The target is YtrA, an HTH-type transcriptional repressor from Bacillota.

Target sequence: MEKINFDPKFPIYLQVMEAIRKDILAGRLKPGDKVPSVRELASQLGVNPNTIQKALSELEREGLLESARTSGRFVKENSEATRQALESACHQLSERYVQDMLDLGLKLEDISAYLLAYLKTRS

Starting minibinder sequence: MKLKEKLLKLIENQKDNLDKDELKRIREIIEKANSPEELKKAVKEIKKIIGHGDIAIMKMLEEVLEEQ

In silico complex, binder last:
Amino acid sequence: MEKINFDPKFPIYLQVMEAIRKDILAGRLKPGDKVPSVRELASQLGVNPNTIQKALSELEREGLLESARTSGRFVKENSEATRQALESACHQLSERYVQDMLDLGLKLEDISAYLLAYLKTRS
Amino acid sequence: MKLKEKLLKLIENQKDNLDKDELKRIREIIEKANSPEELKKAVKEIKKIIGHGDIAIMKMLEEVLEEQ
Repeated sequence: MEKINFDPKFPIYLQVMEAIRKDILAGRLKPGDKVPSVRELASQLGVNPNTIQKALSELEREGLLESARTSGRFVKENSEATRQALESACHQLSERYVQDMLDLGLKLEDISAYLLAYLKTRS
Repeated sequence: MKLKEKLLKLIENQKDNLDKDELKRIREIIEKANSPEELKKAVKEIKKIIGHGDIAIMKMLEEVLEEQ
């Protein structure tokens, strides 16, 4: 797991949750993948194990992770919570993009054209 | 004291990630400090209390000191 530049304005456990959530939504952690243990994450991130335990437990309550008895925690398969989280994240990014472009004075038809042109340069 | 307030706010923002007994001790140490030099000593003592397992919090404490 990558290093996190923790922002002192926010609780560390929320920032750990967000990093793991992003990995799940991006597919870097796939359904059925084992999440690193509490001790492994604590060592990798330089964070108290209790903080990691809290972050993982909250992700489990959210439906993104599931426990397997003594085997640890895994990315939940066929998770409706994961699907909804991805849809919500995409919606928020789209709203921000569209609003920012409108604030620059573009019309909706121009915003669509700009995005499509940009996408052609990325492939 | 602006530095003291920043340190207390940092610790309060991390209250859910600290042991409750440690949080109480840390808050007391910060509250007793009455100068920037005493706050630097307080941060050194706080680092000993939270230990190496909380490197993220240690870095946050150092960053607040450097901003002052």

All structures and effects on binding here are computed predictions, plausible but not measured.

## Trial 1: Gly53Met

Gly53Met adds a flexible side chain to the binder's third helix. The starting design cannot be placed reliably on the target, so Gly53 has no assignable contacts. When you put Gly53Met into the binder, predicted affinity for the target roughly holds. Placement stays uncertain, and the starting design remains the parent sequence, the best so far and the base for the next swap.

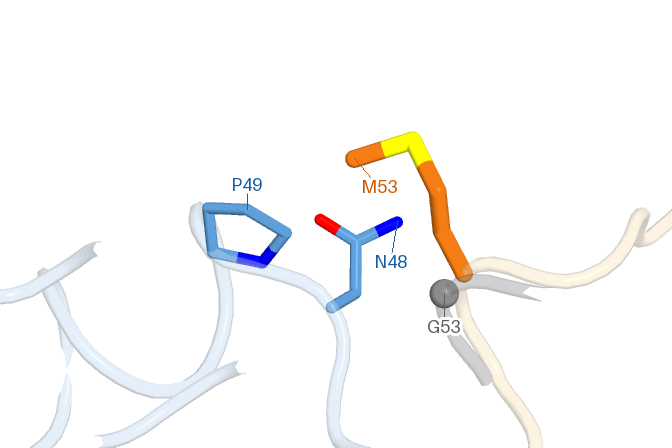
Gly53Met near target Asn48 and Pro49, with the old side chain gray, the new one orange and target residues blue. These views use one predicted model apiece and draw its polar contacts as dashes; some don't hold up in repeat predictions, and the text doesn't count them.

## Trial 2: Asn17Tyr

Asn17Tyr puts an aromatic ring in a binder loop, again with no known contacts. With this swap, the binder's predicted affinity falls. There is still no dependable complex to explain why, and the swap is dropped.

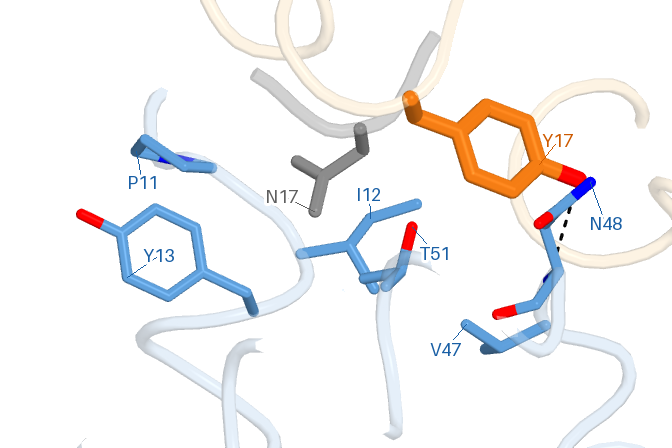
Asn17Tyr near target Ile12, Tyr13 and Thr51.

## Trial 3: Ile55Arg

Ile55Arg replaces a hydrophobic residue in the binder's fourth helix, its partners unknown, with a long, positively charged one. The change is predicted to help binding and enters the parent sequence.

A defined complex now appears. Arg55 hydrogen-bonds to the backbone of target Ser43, rests against target Gly46 and forms a backbone-to-backbone hydrogen bond with it. Helix ends often expose carbonyl oxygens, and arginine's reach and hydrogen-bond donors probably suit this one.

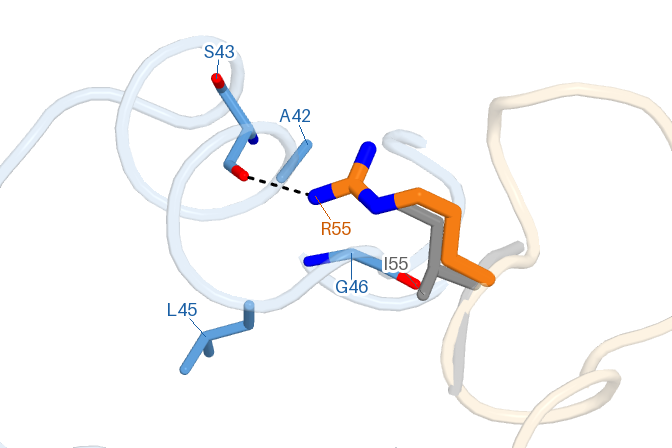
Ile55Arg near target Ala42, Ser43, Leu45 and Gly46.

## Trial 4: Leu10Trp

Leu10Trp enlarges a residue in the binder's first helix that lies against target Pro8. Where this swap is made, predicted affinity drops steeply. The binder loses its defined placement, perhaps because the indole is too bulky for the space leucine fills. Leu10 stays.

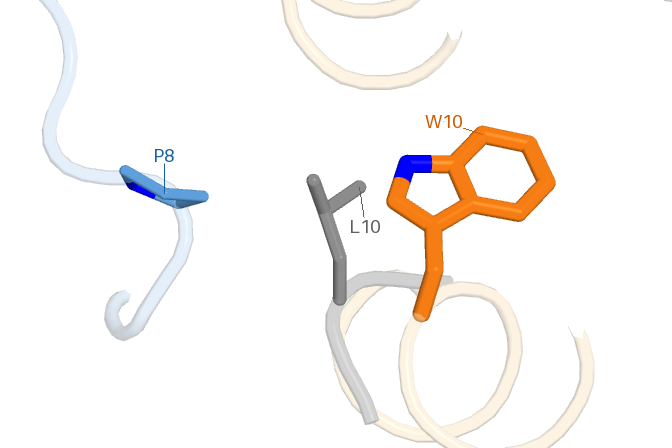
Leu10Trp beside target Pro8.

## Trial 5: Arg55Trp

Arg55Trp exchanges the binder's link to target Ser43 and Gly46 for a large aromatic residue. When you put it into the binder, modelled affinity falls. The complex becomes uncertain, as it is with isoleucine here, suggesting that bulk cannot replace arginine's flexible, polar reach. Arg55 is kept.

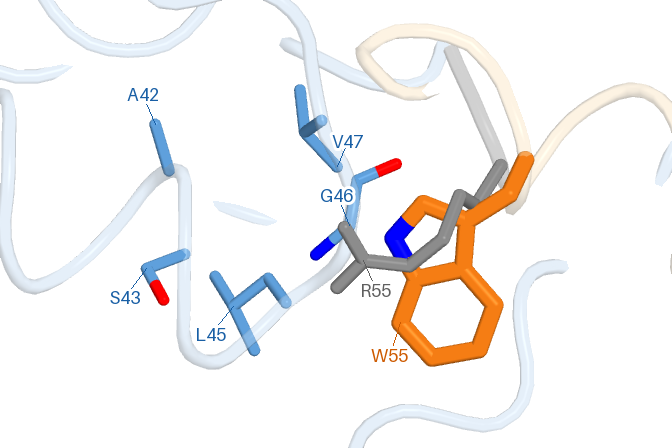
Arg55Trp near target Ser43, Gly46 and Val47.

## Trial 6: Val64Ala

Val64Ala trims a residue in the binder's fourth helix that has no consistent contact with the target. With this swap, predicted affinity rises, and the parent sequence takes it on.

Ala64 has no lasting partner either. Elsewhere, binder Gln14 gains a hydrogen bond to the backbone of target Pro8, while binder Asp16 loses a salt bridge to target Lys54. The benefit is presumably indirect, perhaps through how the binder's helices settle together.

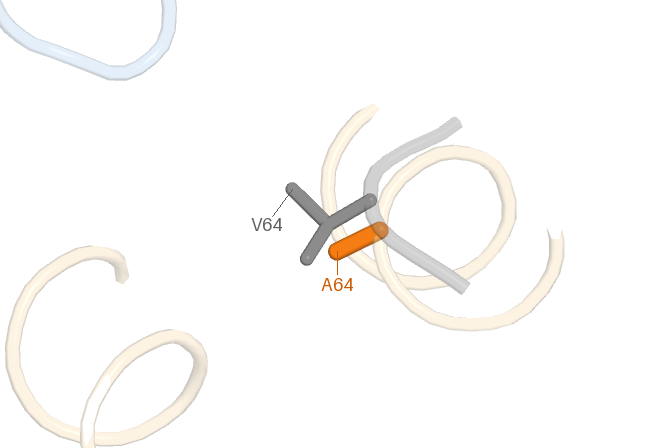
Val64Ala, with no target residue near enough to draw.

## Trial 7: Gln14Leu/Asn17Ile

Gln14Leu/Asn17Ile makes two binder amides hydrophobic. Gln14, in the first helix, hydrogen-bonds to the backbone of target Pro8, Phe10 and Ile12 and leans on Pro11 and Ile12. Asn17 touches target Ile12, Tyr13 and Thr51 and bonds to the Tyr13 backbone.

The change badly hurts predicted binding and is discarded. No reliable complex remains. Neither new side chain can hydrogen-bond, a likely cause, though their effects cannot be separated.

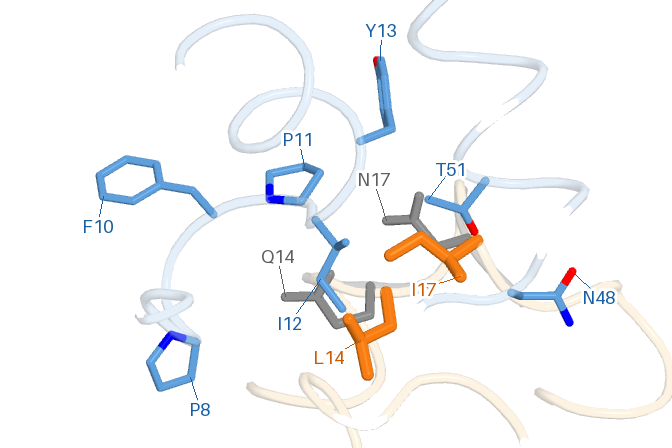
Gln14Leu/Asn17Ile laid onto the parent's pose, near target Pro8, Phe10, Ile12, Tyr13 and Thr51.

## Trial 8: Arg55Leu/Ile57Pro

Arg55Leu/Ile57Pro alters the binder's fourth helix, where Arg55 meets target Ser43 and Gly46 and Ile57 sits against target Ile12. Where these swaps are made, computed affinity plunges, so neither is kept. The binder's position is unresolved. Leucine cannot make arginine's side-chain hydrogen bond, and proline may distort the helix; either could be responsible.

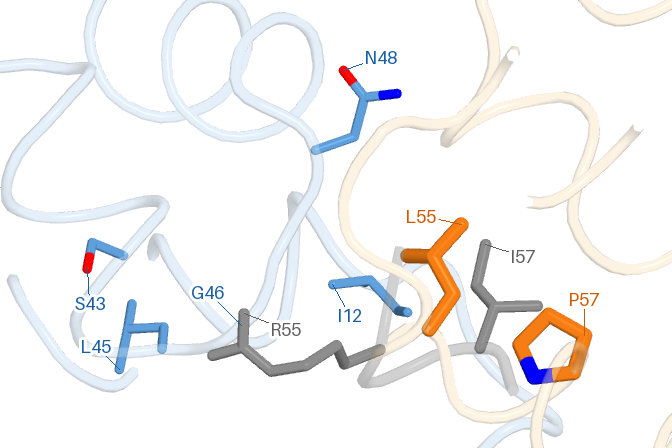
Arg55Leu/Ile57Pro near target Ile12, Ser43 and Gly46.

## Trial 9: Asn17Phe

Asn17Phe replaces the binder loop residue that touches target Ile12, Tyr13 and Thr51 and bonds to the Tyr13 backbone. When you put it into the binder, expected affinity falls, and the parent sequence stands.

The ring lies against target Tyr13, Thr51 and Lys54, without the hydrogen bond. Binder Asp54 gains a bond to the backbone of target Asn48, but binder Asn13, Gln14 and Ile57 lose their respective links to target Lys9, Pro8 and Ile12. Together with Asn17Tyr, this suggests that a ring here unsettles neighboring contacts.

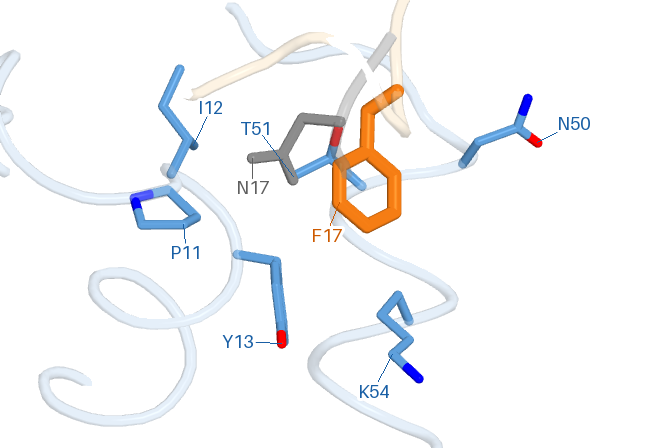
Asn17Phe near target Tyr13, Thr51 and Lys54.

## Trial 10: Ile57Phe

Ile57Phe puts an aromatic ring where the binder's fourth helix meets target Ile12. With this swap, the binder's predicted affinity rises, and Phe57 joins the parent sequence. The ring only grazes Ile12, so direct contacts do not explain the gain.

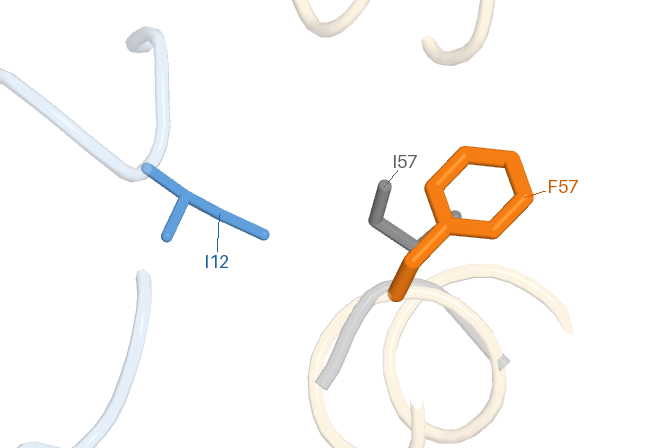
Ile57Phe beside target Ile12.

## Trial 11: Asp16Ala/Phe57Tyr

Asp16Ala/Phe57Tyr removes a charge from the binder's loop and adds a hydroxyl to the ring at 57. Asp16 only brushes target Tyr13 and Lys54, as Phe57 does target Ile12. The change is predicted to hurt binding severely and is dropped. The complex is no longer well defined. Such light contacts explain little, though either residue might support the binder's own shape.

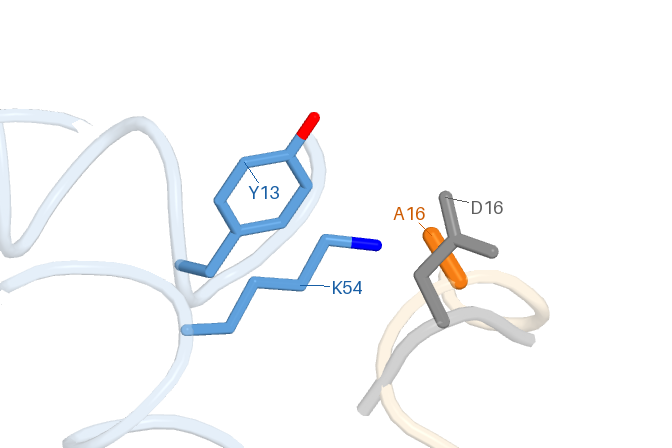
Asp16Ala near target Tyr13 and Lys54.

## Trial 12: Asn13Ile/Lys20Glu

Asn13Ile/Lys20Glu changes the binder's first and second helices. Asn13 bonds to the backbone of target Pro8 and touches target Lys9, while Lys20 has no regular partner. Where these swaps are made, modelled affinity climbs, and both are carried forward.

Ile13 nestles against target Lys9 and Phe10, and Glu20 makes no persistent contact. Binder Asn17 loses its bond to target Tyr13, along with its packing and backbone bond to target Thr51. The new hydrophobic contact may outweigh these losses, but the charge reversal could also contribute.

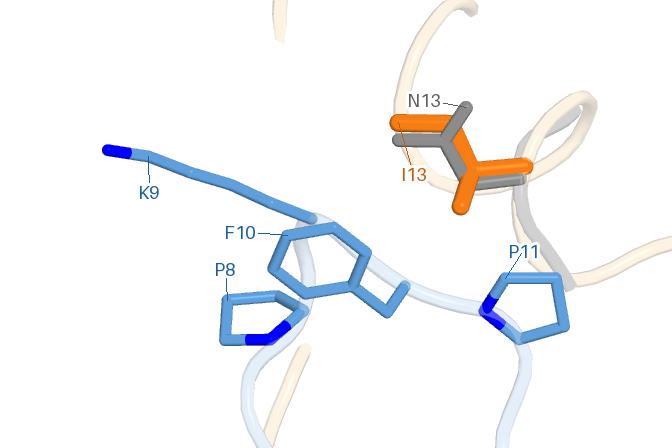
Asn13Ile near target Pro8, Lys9 and Phe10.

## Trial 13: Asp16Ser/Met60Arg

Asp16Ser/Met60Arg alters the binder's loop and fourth helix. In this parent sequence, Asp16 touches target Tyr13 and again forms a salt bridge with Lys54, while Met60 lies against target Phe6, Pro8 and Ile12.

When you put both swaps into the binder, predicted affinity falls sharply, and neither is retained. No trustworthy placement emerges. Pushing a charge into a hydrophobic patch is probably costly, and losing the salt bridge may add to that.

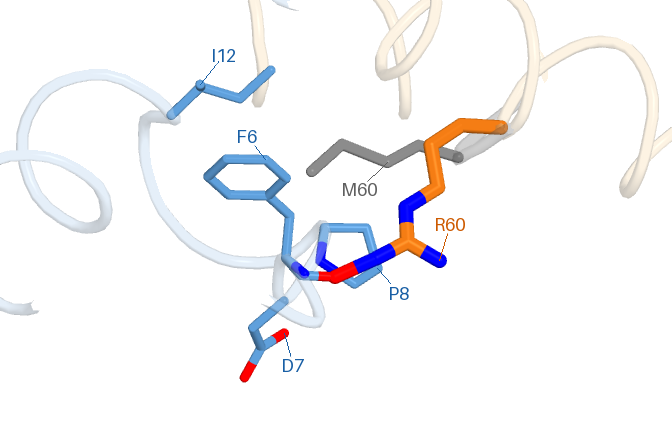
Met60Arg near target Phe6, Pro8 and Ile12.

## Trial 14: Arg55Asn/Phe57Lys

Arg55Asn/Phe57Lys shortens the binder residue that reaches target Ser43 and Gly46, and puts a charge where Phe57 skims target Ile12. With this pair, computed affinity falls a long way, leaving the parent sequence unchanged. The binder has no clear position. Asparagine may be too short to reach Ser43, and lysine may be ill suited to a spot beside Ile12.

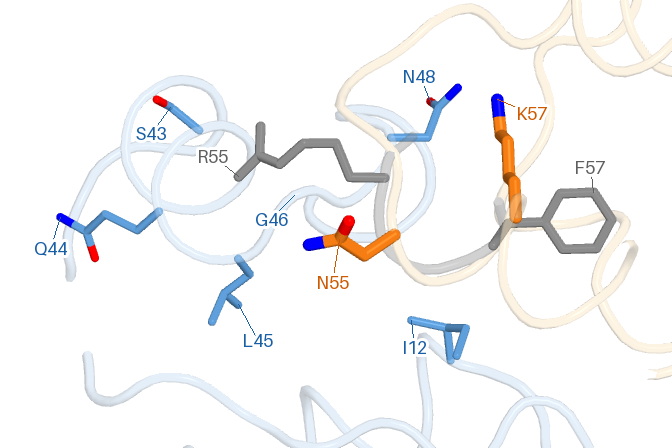
Arg55Asn/Phe57Lys near target Ile12, Ser43 and Gly46.

## Trial 15: Asn17Ser/Gly53Asp

Asn17Ser/Gly53Asp changes the binder's loop and third helix. Asn17 now touches target Ile12 and hydrogen-bonds to Thr51, while Gly53 pairs backbone to backbone with target Val47. The change is predicted to help binding, and both swaps enter the parent sequence.

Ser17 hydrogen-bonds to the backbone of target Ile12 and Tyr13, rests on Ile12 and bonds through its own backbone to Thr51. Asp53 pairs with the backbone of target Asn48. In addition, the backbone of binder Asp16 bonds to target Lys54, and binder Asp19 bonds to target Asn48 and Asn50. The smaller serine may let the loop sit closer, but neither swap is tested alone.

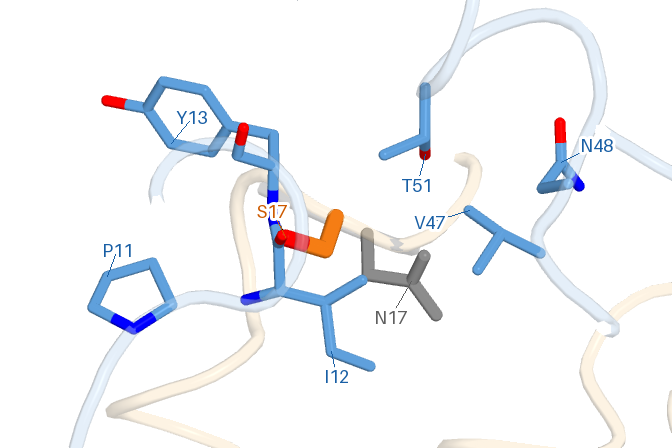
Asn17Ser near target Ile12, Tyr13 and Thr51.

## Trial 16: Leu18Ile

Leu18Ile moves the branch point of a binder loop residue that makes only glancing contact with target Thr51. Where this swap is made, expected affinity declines, so Leu18 stays.

Ile18 touches Thr51 just as lightly. Binder Asp53 gains contact with target Pro49, but the new hydrogen bonds from binder Asp16 and Asp19 disappear. Branching next to the backbone may bend the loop away from the shape those bonds need.

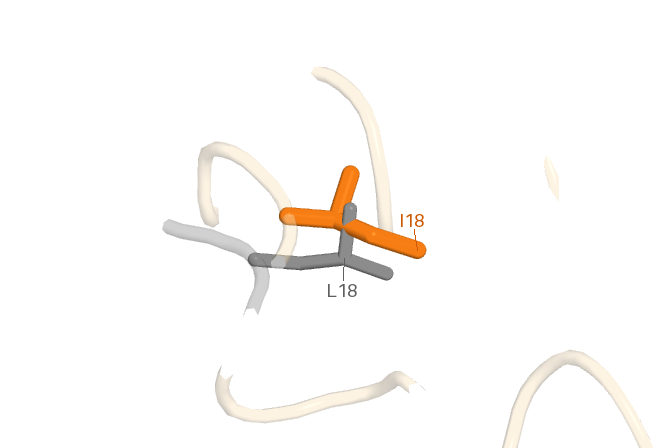
Leu18Ile, with no target residue near enough to draw.

## Trial 17: Gln14Leu/Arg55Asn

Gln14Leu/Arg55Asn replaces two binder residues that bond to the target's backbone, Gln14 at Pro8, Phe10 and Ile12, and Arg55 at Ser43 and Gly46. When you put this pair into the binder, predicted affinity falls steeply, and the pair is discarded. The complex cannot be modelled with confidence, plausibly because two separate anchors are disturbed at once.

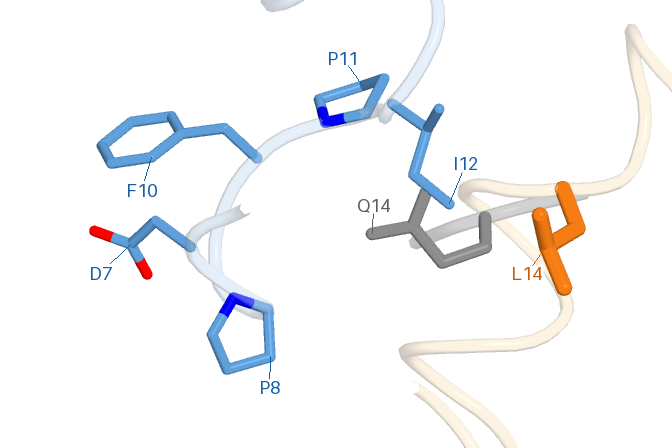
Gln14Leu laid onto the parent's pose, near target Pro8, Phe10, Pro11 and Ile12.

## Trial 18: Ser17Asp/Asp53Ser

Ser17Asp/Asp53Ser exchanges two binder residues. Ser17 bonds to target Ile12, Tyr13 and Thr51, and Asp53 pairs with the backbone of target Asn48. With these swaps, modelled affinity falls, and the parent sequence is kept.

Asp17 touches Ile12 and bonds to Thr51 but loses the bonds to the target's backbone, while Ser53 only brushes target Val47 and Asn48. Binder Asp16 trades its backbone bond to target Lys54 for a salt bridge. The lost backbone hydrogen bonds at either site could account for the decline.

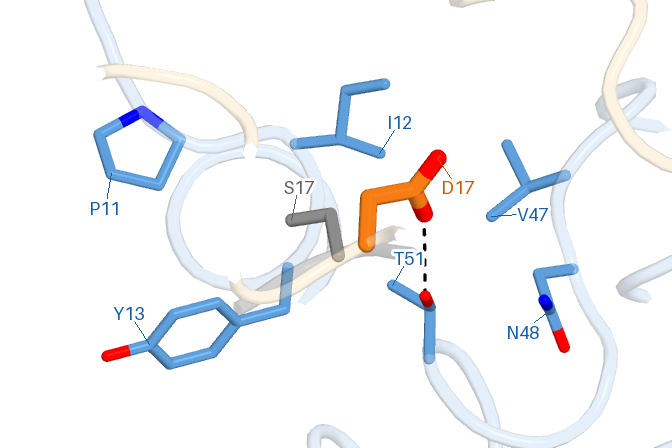
Ser17Asp near target Ile12, Tyr13 and Thr51.

## The resulting design

The best design carries Asn13Ile/Asn17Ser/Lys20Glu/Gly53Asp/Ile55Arg/Ile57Phe/Val64Ala. It is predicted to bind far better than the starting design, with a confidently modelled interface.

Final sequence: MKLKEKLLKLIEIQKDSLDEDELKRIREIIEKANSPEELKKAVKEIKKIIGHDDRAFMKMLEEALEEQ

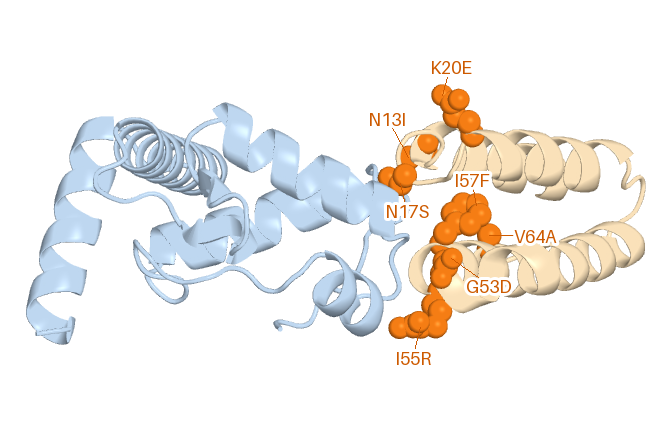
The whole final complex, with the target pale blue, the binder pale orange and side chains that differ from the start as orange spheres.

The predictions favor a binder that hydrogen-bonds to two stretches of YtrA's exposed backbone. Glutamine at binder position 14 serves the stretch from target Pro8 to Ile12, although it is only ever replaced alongside another residue. Arginine at 55 serves target Ser43 and Gly46, and outperforms both isoleucine and tryptophan in single swaps. The backbones of binder Ala56 and Asp53 add bonds to target Gly46 and Asn48, respectively.

Around these bonds, the predictions favor hydrophobic side chains of moderate size: binder Leu10 on target Pro8, Ile13 on target Lys9 and Phe10, and Met60 on target Phe6, Pro8 and Ile12. The binder's loop does best with a small, polar serine at 17 and leucine at 18, with Asp16 and Asp19 reaching target Lys54, Asn48 and Asn50. Binder Phe57 and Ala64 are preferred despite little or no direct contact.

In the binder, the predictions argue against aromatic rings at 17, tryptophan at 10, isoleucine at 18 and giving up arginine at 55. On the weaker evidence of paired swaps, they also disfavor leucine at 14, losing aspartate at 16, isoleucine or aspartate at 17, arginine at 60, and proline, lysine or tyrosine at 57.